Biochemist: The target is a Lactobacillaceae protein that stimulates FtsZ polymerization in the cell-division Z-ring.

Its sequence is MAEQTHRFKAKIAGKTYTIVGKATDAHMRAVTQVLNEQYDQLKNQLPASVTKEDAAVLMAFNAISDQLKLQARLDAQTAPADTTDEPATPSATDSANSETGD

The starting minibinder, 78 residues long, is SSEIEIVLPGFSGEESIYRYRLIFAVLLLIDIFKENPKKRERVQKLLNYAINNIKNPEVAEAIKEIMEENGYEVKIKS

Structure prediction before any mutation:
């Protein structure tokens, strides 16, 4: 079993990286596919003057942005401070449409 | 070679792909910027933004370790 770290080779943007970690092969393949799709989209949509450094920054920025959007969405769905039975101090009918003031 | 040794947590669920994707994007970013060290300030600012805004502590720690292994200054916002 892979209770310890193991090596996974990922080819990203034409380069091969060896990652040591506990992630499954299925997860690593899916991550690699997503990154390569994003890299290809950036190369095809951006002017030729855009460097690989610029593309790498955009990929990292997009990954950070998506992580933050996911986190914000999860927080809004499970936010313990605003959605835990909202004391109905406003006249909100149920939790489906409260104006929480975010 | 570009062997980077990171202990990746066993993330699960649909979120795991976003977290691994982010970590791998950081690895690629740092590797590409090895050729242009005088441009590293933008990388440092972006990655410090990430570690200060990502709530998952294992993701933030992974990014921090990658930064430290590659000579970037980590600036934790209190």
């Amino acid at each position: 079993m892979a209770e310890q770290t193991h090596r996974f080779k990922a080819k990203i943007a034409g380069k091969t990286y060896t990652i040591v970690g506990k992630a499954t092969d299925a997860h690593m393949r899916a991550v690699t596919q997503v990154l390569n799709e994003q890299y290809d989209q950036l190369k095809n949509q951006l002017p030729a003057s855009v460097t690989k450094e610029d593309a790498a920054v955009l990929m990292a920025f997009n990954a950070i942005s998506d992580q933050l959007k996911l986190q914000a969405r999860l927080d809004a769905q499970t936010a313990p401070a605003d959605t835990t039975d909202e004391p109905a101090t406003p006249s909100a009918t149920d939790s489906a449409n409260s104006e929480t003031g975010d | 070679s570009s062997e980077i040794e990171i202990v990746l947590p066993g993330f699960s669920g649909e979120e795991s792909i976003y977290r691994y994707r982010l970590i791998f994007a950081v690895l690629l970013l740092i590797d590409i910027f090895k050729e242009n060290p005088k441009k590293r300030e933008r990388v440092q600012k972006l990655l410090n933004y990430a570690i200060n805004n990502i709530k998952n502590p294992e993701v933030a720690e992974a990014i921090k370790e990658i930064m430290e292994e590659n000579g970037y200054e980590v600036k934790i916002k209190s």

What is the site like?

Structural biologist: It combines an exposed strand edge, around target Thr18 to Val20, with a hydrophobic helical surface bordered by charges. Every structure here, and every verdict on binding, is computed rather than measured.

Biochemist: Each mutant builds on the best design so far, initially the start. Is aspartate 31 to phenylalanine, with isoleucine 54 to methionine, predicted to be an improvement?

Structural biologist: No, a step backward, so the start stays. Asp31, on the binder's first helix, forms a salt bridge with target Lys15 and a hydrogen bond with Tyr17. Phenylalanine merely rests against both. That loss probably outweighs the contact Met54 adds with target Leu68.

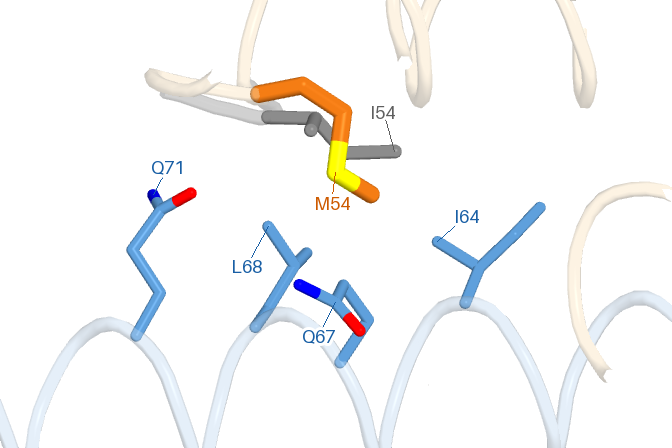
Isoleucine 54 to methionine near target Gln67 and Leu68, with the old side chain gray, the new orange and target residues blue. The close-ups each come from a single predicted structure, whose polar contacts are dashed; the discussion ignores those that don't recur across predictions.

Biochemist: How is binding affected by isoleucine 4 to methionine and leucine 28 to phenylalanine?

Structural biologist: Positively, in the prediction, and both carry forward. In a binder loop, Met4 gains contact with target Tyr17 and a backbone hydrogen bond to Thr18. Phe28 keeps leucine's hydrophobic target neighbors and also reaches Lys52 and Ala56, perhaps filling the space better. Either substitution could be responsible.

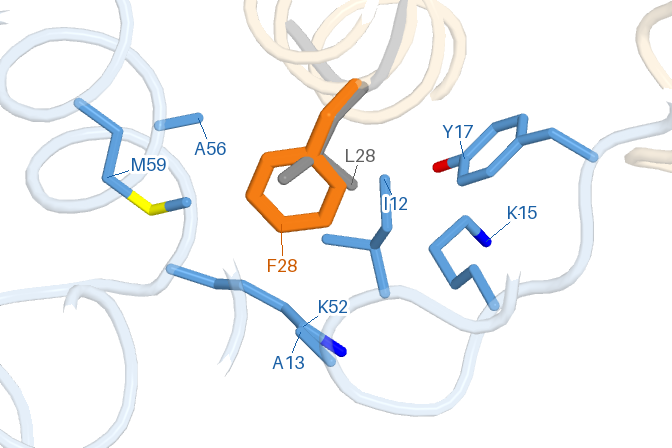
Leucine 28 to phenylalanine among target Ile12, Tyr17, Ala56 and Met59.

Biochemist: What do isoleucine 17 to phenylalanine and tyrosine 18 to threonine do to affinity?

Structural biologist: They raise predicted affinity, and both are kept. On the first helix, Phe17 extends beyond target Val31 to His27, Ala30 and Val34. The smaller Thr18 retains target Asp66 and Leu70 and adds Gln67. Their contributions aren't separated.

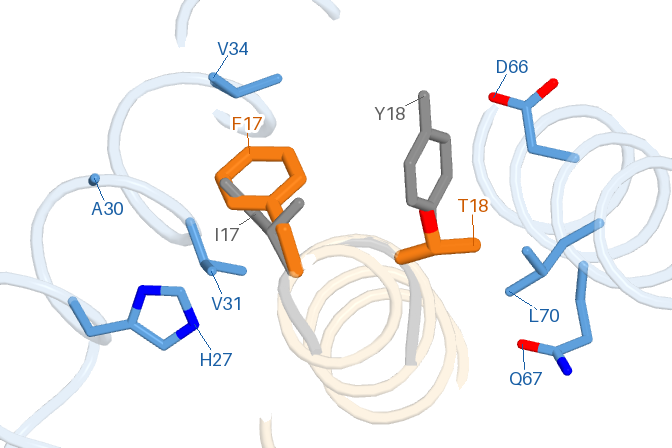
Isoleucine 17 to phenylalanine and tyrosine 18 to threonine, with target Val31, Val34, Asp66 and Leu70.

Biochemist: Classify binding after isoleucine 6 to valine and valine 43 to alanine: increased, decreased or unchanged?

Structural biologist: About unchanged, as modelled, so neither is kept. Binder residue 6 pairs with target Thr18 and Val20 through its backbone, which valine does too. Residue 43 has no lasting target contact either way.

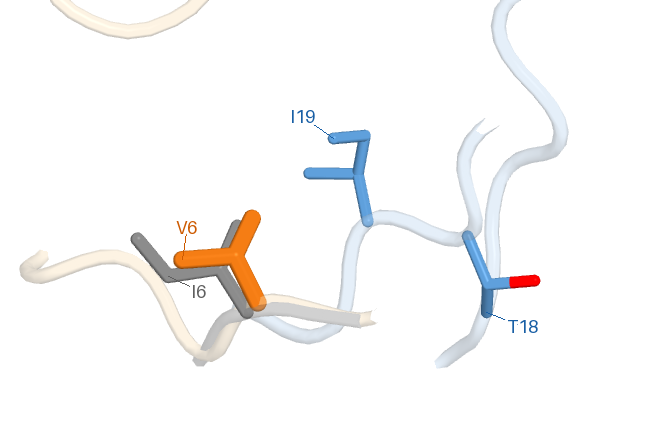
Isoleucine 6 to valine beside target Thr18 and Ile19.

Biochemist: Is phenylalanine 28 to tyrosine, with arginine 42 to isoleucine, expected to beat the best design so far?

Structural biologist: No, it's roughly equal and is set aside. Tyrosine occupies much the same hydrophobic patch. On the second helix, Ile42 still touches target Val57 but gives up the salt bridge to Asp54, suggesting that bridge is dispensable.

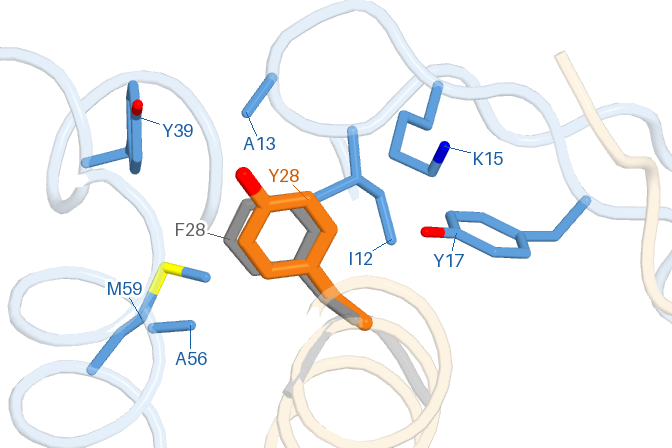
Phenylalanine 28 to tyrosine among target Ile12, Tyr17 and Met59.

Biochemist: How does binding respond to glutamate 3 to lysine and glutamate 5 to isoleucine?

Structural biologist: Negatively, by the computation, so both are dropped. The binder loses salt bridges from Glu3 to target Lys9 and from Glu5 to target Arg7. Lys3 finds no stable partner, and this basic patch may repel it.

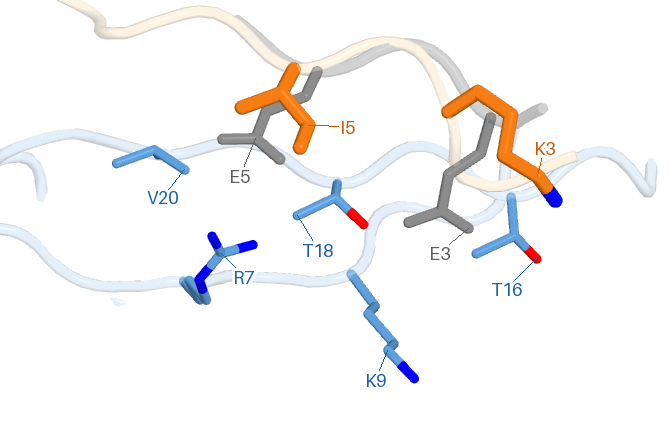
Glutamate 3 to lysine and glutamate 5 to isoleucine near target Arg7, Lys9 and Thr18.

Biochemist: What happens to affinity with arginine 21 to valine and leucine 27 to methionine?

Structural biologist: Predicted affinity hardly moves, and neither is adopted. Val21 trades a salt bridge with target Asp66 for contact with Val31, while Met27 settles against target Tyr17 and Ile19, which leucine only grazes. Gains and losses may cancel.

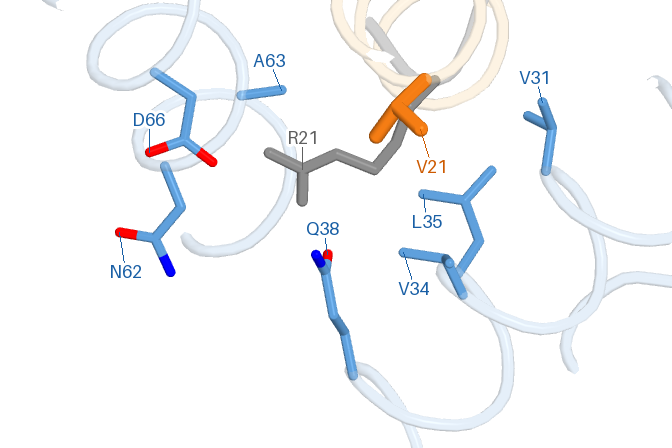
Arginine 21 to valine near target Val31, Ala63 and Asp66.

Biochemist: How would you classify arginine 19 to histidine, tyrosine 20 to serine, leucine 27 to methionine and isoleucine 32 to alanine together?

Structural biologist: Predicted binding is increased, and all four carry forward. Along the first helix, His19 gains a hydrogen bond to target Gln67, and Ser20 exchanges tyrosine's broad packing for one to target His27. Met27 again reaches target Tyr17 and Ile19, while Ala32 largely withdraws from the interface. The new polar pairings may help, but no substitution is isolated.

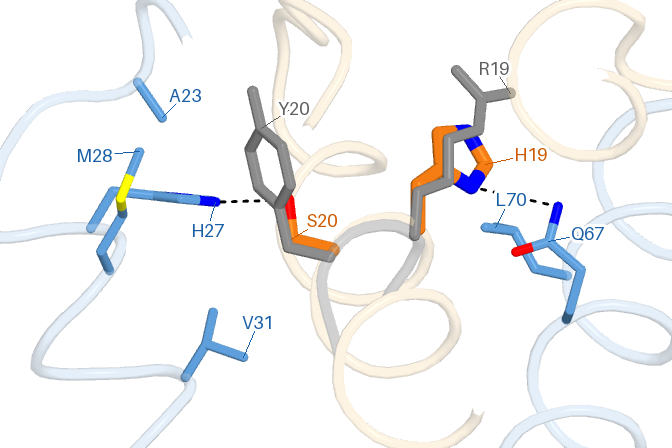
Arginine 19 to histidine and tyrosine 20 to serine, with target His27 and Gln67.

Biochemist: Is leucine 8 to phenylalanine, with alanine 25 to arginine, a predicted improvement?

Structural biologist: No, a large step backward, and it's discarded. The mutant can't be placed reliably on the target, so there are no new contacts to read. Beforehand, Leu8 lies against target Ile19, and Ala25 faces Leu35, Met59 and Ala60. A bulkier ring, or a long charged side chain in that hydrophobic space, might not fit.

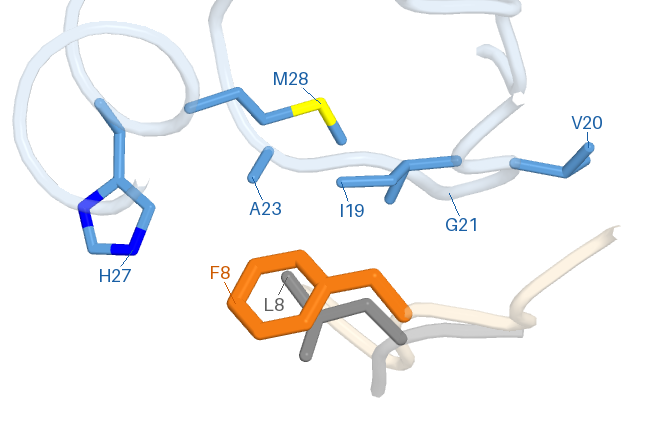
Leucine 8 to phenylalanine, with target Ile19, Val20 and Met28.

Biochemist: How is binding affected by phenylalanine 17 to glutamine and leucine 46 to glutamate?

Structural biologist: It isn't, really, in the model, so neither stays. Gln17 loosens contact with target Ala30, Val31 and Val34. Glu46 keeps target Ile64 and hydrogen-bonds to the Phe61 backbone, possibly compensating.

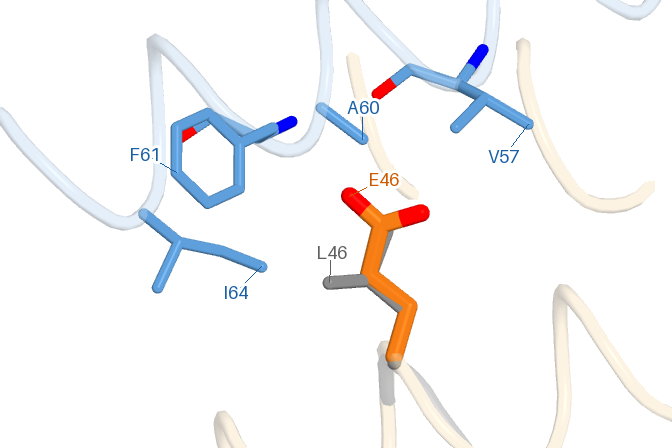
Leucine 46 to glutamate near target Phe61 and Ile64.

Biochemist: What do phenylalanine 17 to arginine and arginine 21 to lysine do to affinity?

Structural biologist: They leave computed affinity about where it is and aren't retained. Lys21 preserves the charge pairing with target Asp66. Arg17 only brushes the target, suggesting the ring's packing isn't essential.

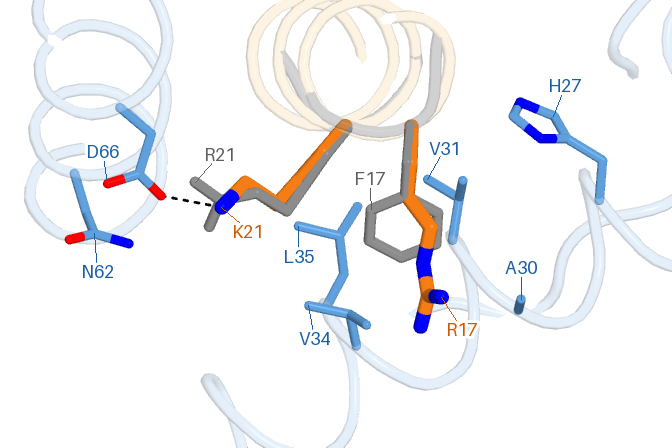
Phenylalanine 17 to arginine and arginine 21 to lysine, with target Val31 and Asp66.

Biochemist: Classify phenylalanine 17 to leucine with phenylalanine 33 to lysine.

Structural biologist: Expected binding is essentially unchanged, so the best design so far stands. Leu17 keeps only target Val31, and Lys33 keeps target Glu53 but loses Val57. The contacts don't clearly explain why less packing costs so little.

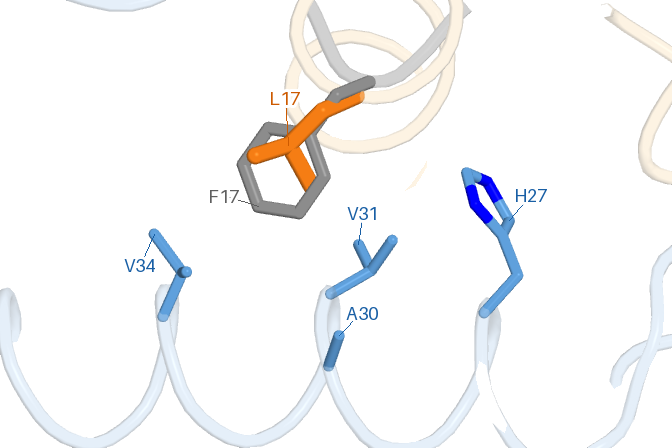
Phenylalanine 17 to leucine beside target Ala30, Val31 and Val34.

Biochemist: Does glutamate 3 to proline, with serine 16 to alanine, improve predicted binding?

Structural biologist: No, it's roughly equal and isn't kept. Binder residue 16 scarcely meets the target either way. Pro3 loses the salt bridge to target Lys9, so the earlier lysine mutant's setback may reflect added positive charge more than that missing bridge.

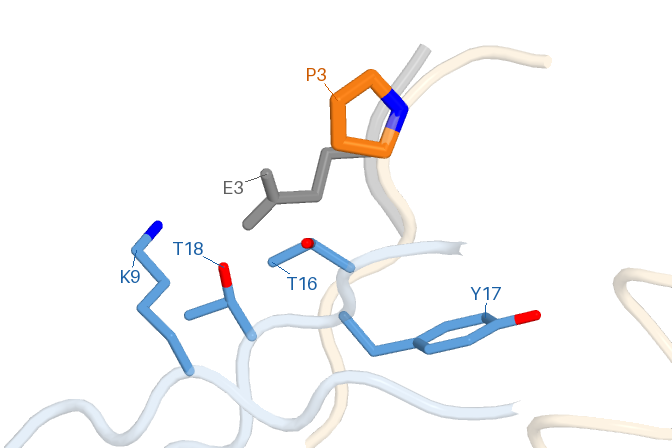
Glutamate 3 to proline near target Lys9, Thr16 and Thr18.

Biochemist: How is binding affected by glutamate 5 to alanine, leucine 8 to phenylalanine, alanine 32 to glycine and leucine 46 to isoleucine?

Structural biologist: Very negatively, the prediction says, and all are rejected. Ala5 loses the bridge to target Arg7, Ile46 shifts from target Ile64 to Val57 and Phe61, and Gly32 may destabilize its helix. Phe8 actually gains contacts, including target Ala23 and Met28. Its presence in both large setbacks makes it suspect, though it never appears alone.

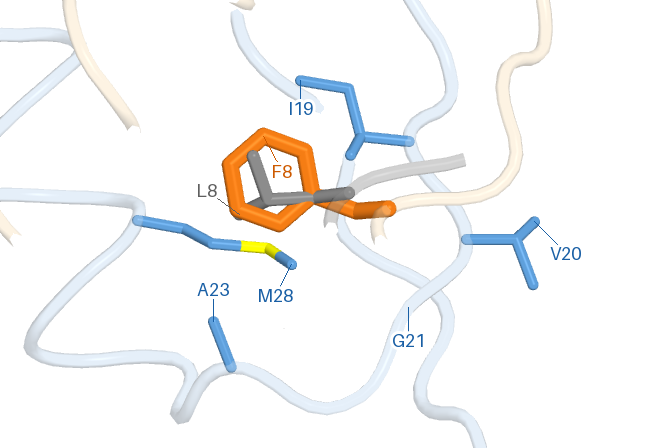
Leucine 8 to phenylalanine among target Ile19, Ala23 and Met28.

Biochemist: What do arginine 21 to tyrosine and arginine 42 to methionine do to affinity?

Structural biologist: They leave modelled affinity much the same, so the arginines stay. Salt bridges to target Asp66 and Asp54 give way to packing that may substitute for them: Tyr21 against target Val31, Val34 and Leu35, and Met42 against target Val57.

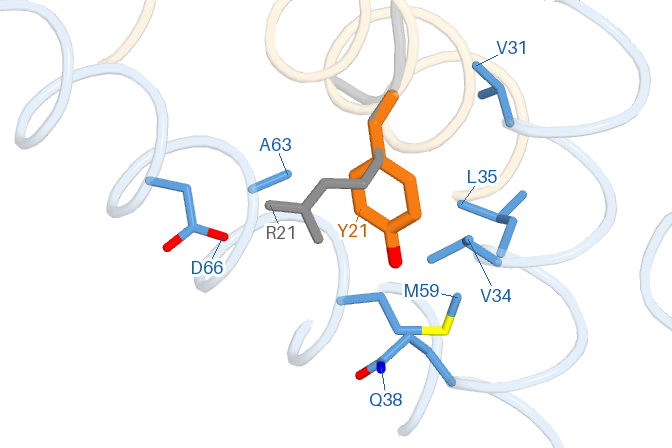
Arginine 21 to tyrosine near target Val31, Val34, Leu35 and Asp66.

Biochemist: Classify glutamate 5 to methionine, glutamate 15 to glutamine, leucine 46 to isoleucine and valine 59 to isoleucine.

Structural biologist: Predicted binding is about unchanged, and none is kept. Met5 loses the target Arg7 bridge but still lies against Thr18 and Val20. Gln15 retains target Leu70 and Leu74, Ile46 shifts as before, and Ile59, on the third helix, reaches target Gln67.

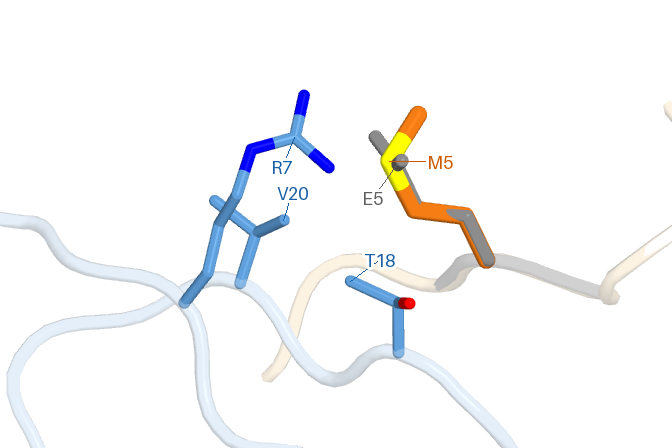
Glutamate 5 to methionine beside target Arg7, Thr18 and Val20.

Biochemist: Which design is best overall?

Structural biologist: The one carrying Met4, Phe17, Thr18, His19, Ser20, Met27, Phe28 and Ala32. It is predicted to bind far better than the start, with a confidently modelled interface.

Its sequence is SSEMEIVLPGFSGEESFTHSRLIFAVMFLIDAFKENPKKRERVQKLLNYAINNIKNPEVAEAIKEIMEENGYEVKIKS

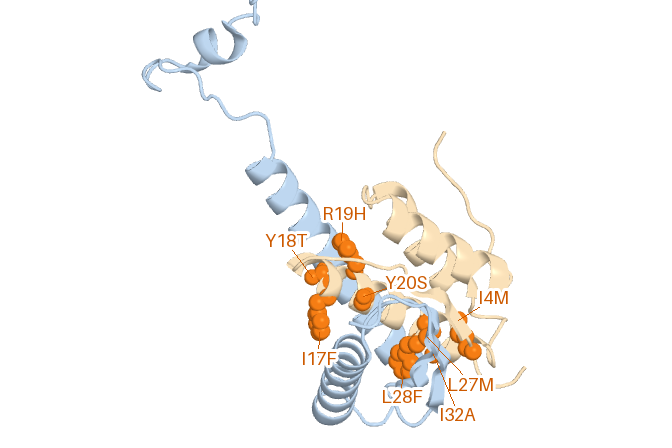
The final complex, with the target pale blue, the binder pale orange and side chains that differ from the start as orange spheres.

Biochemist: So what does this target want from a binder?

Structural biologist: The predictions favor backbone pairing from binder residues 4, 6 and 8 to target Thr18 and Val20, alongside a hydrophobic helix face of Leu22, Phe24, Met27, Leu29 and an aromatic residue 28. Around that core, they favor polar partners: His19 for target Gln67, Ser20 for target His27, and Asp31 for target Lys15 and Tyr17.

Binder positions 17, 21 and 42 tolerate varied chemistry. Since substitutions come in groups, the cautions are inferences: avoid positive charge at 3 and phenylalanine at 31, keep leucine at 8, and keep 25 small.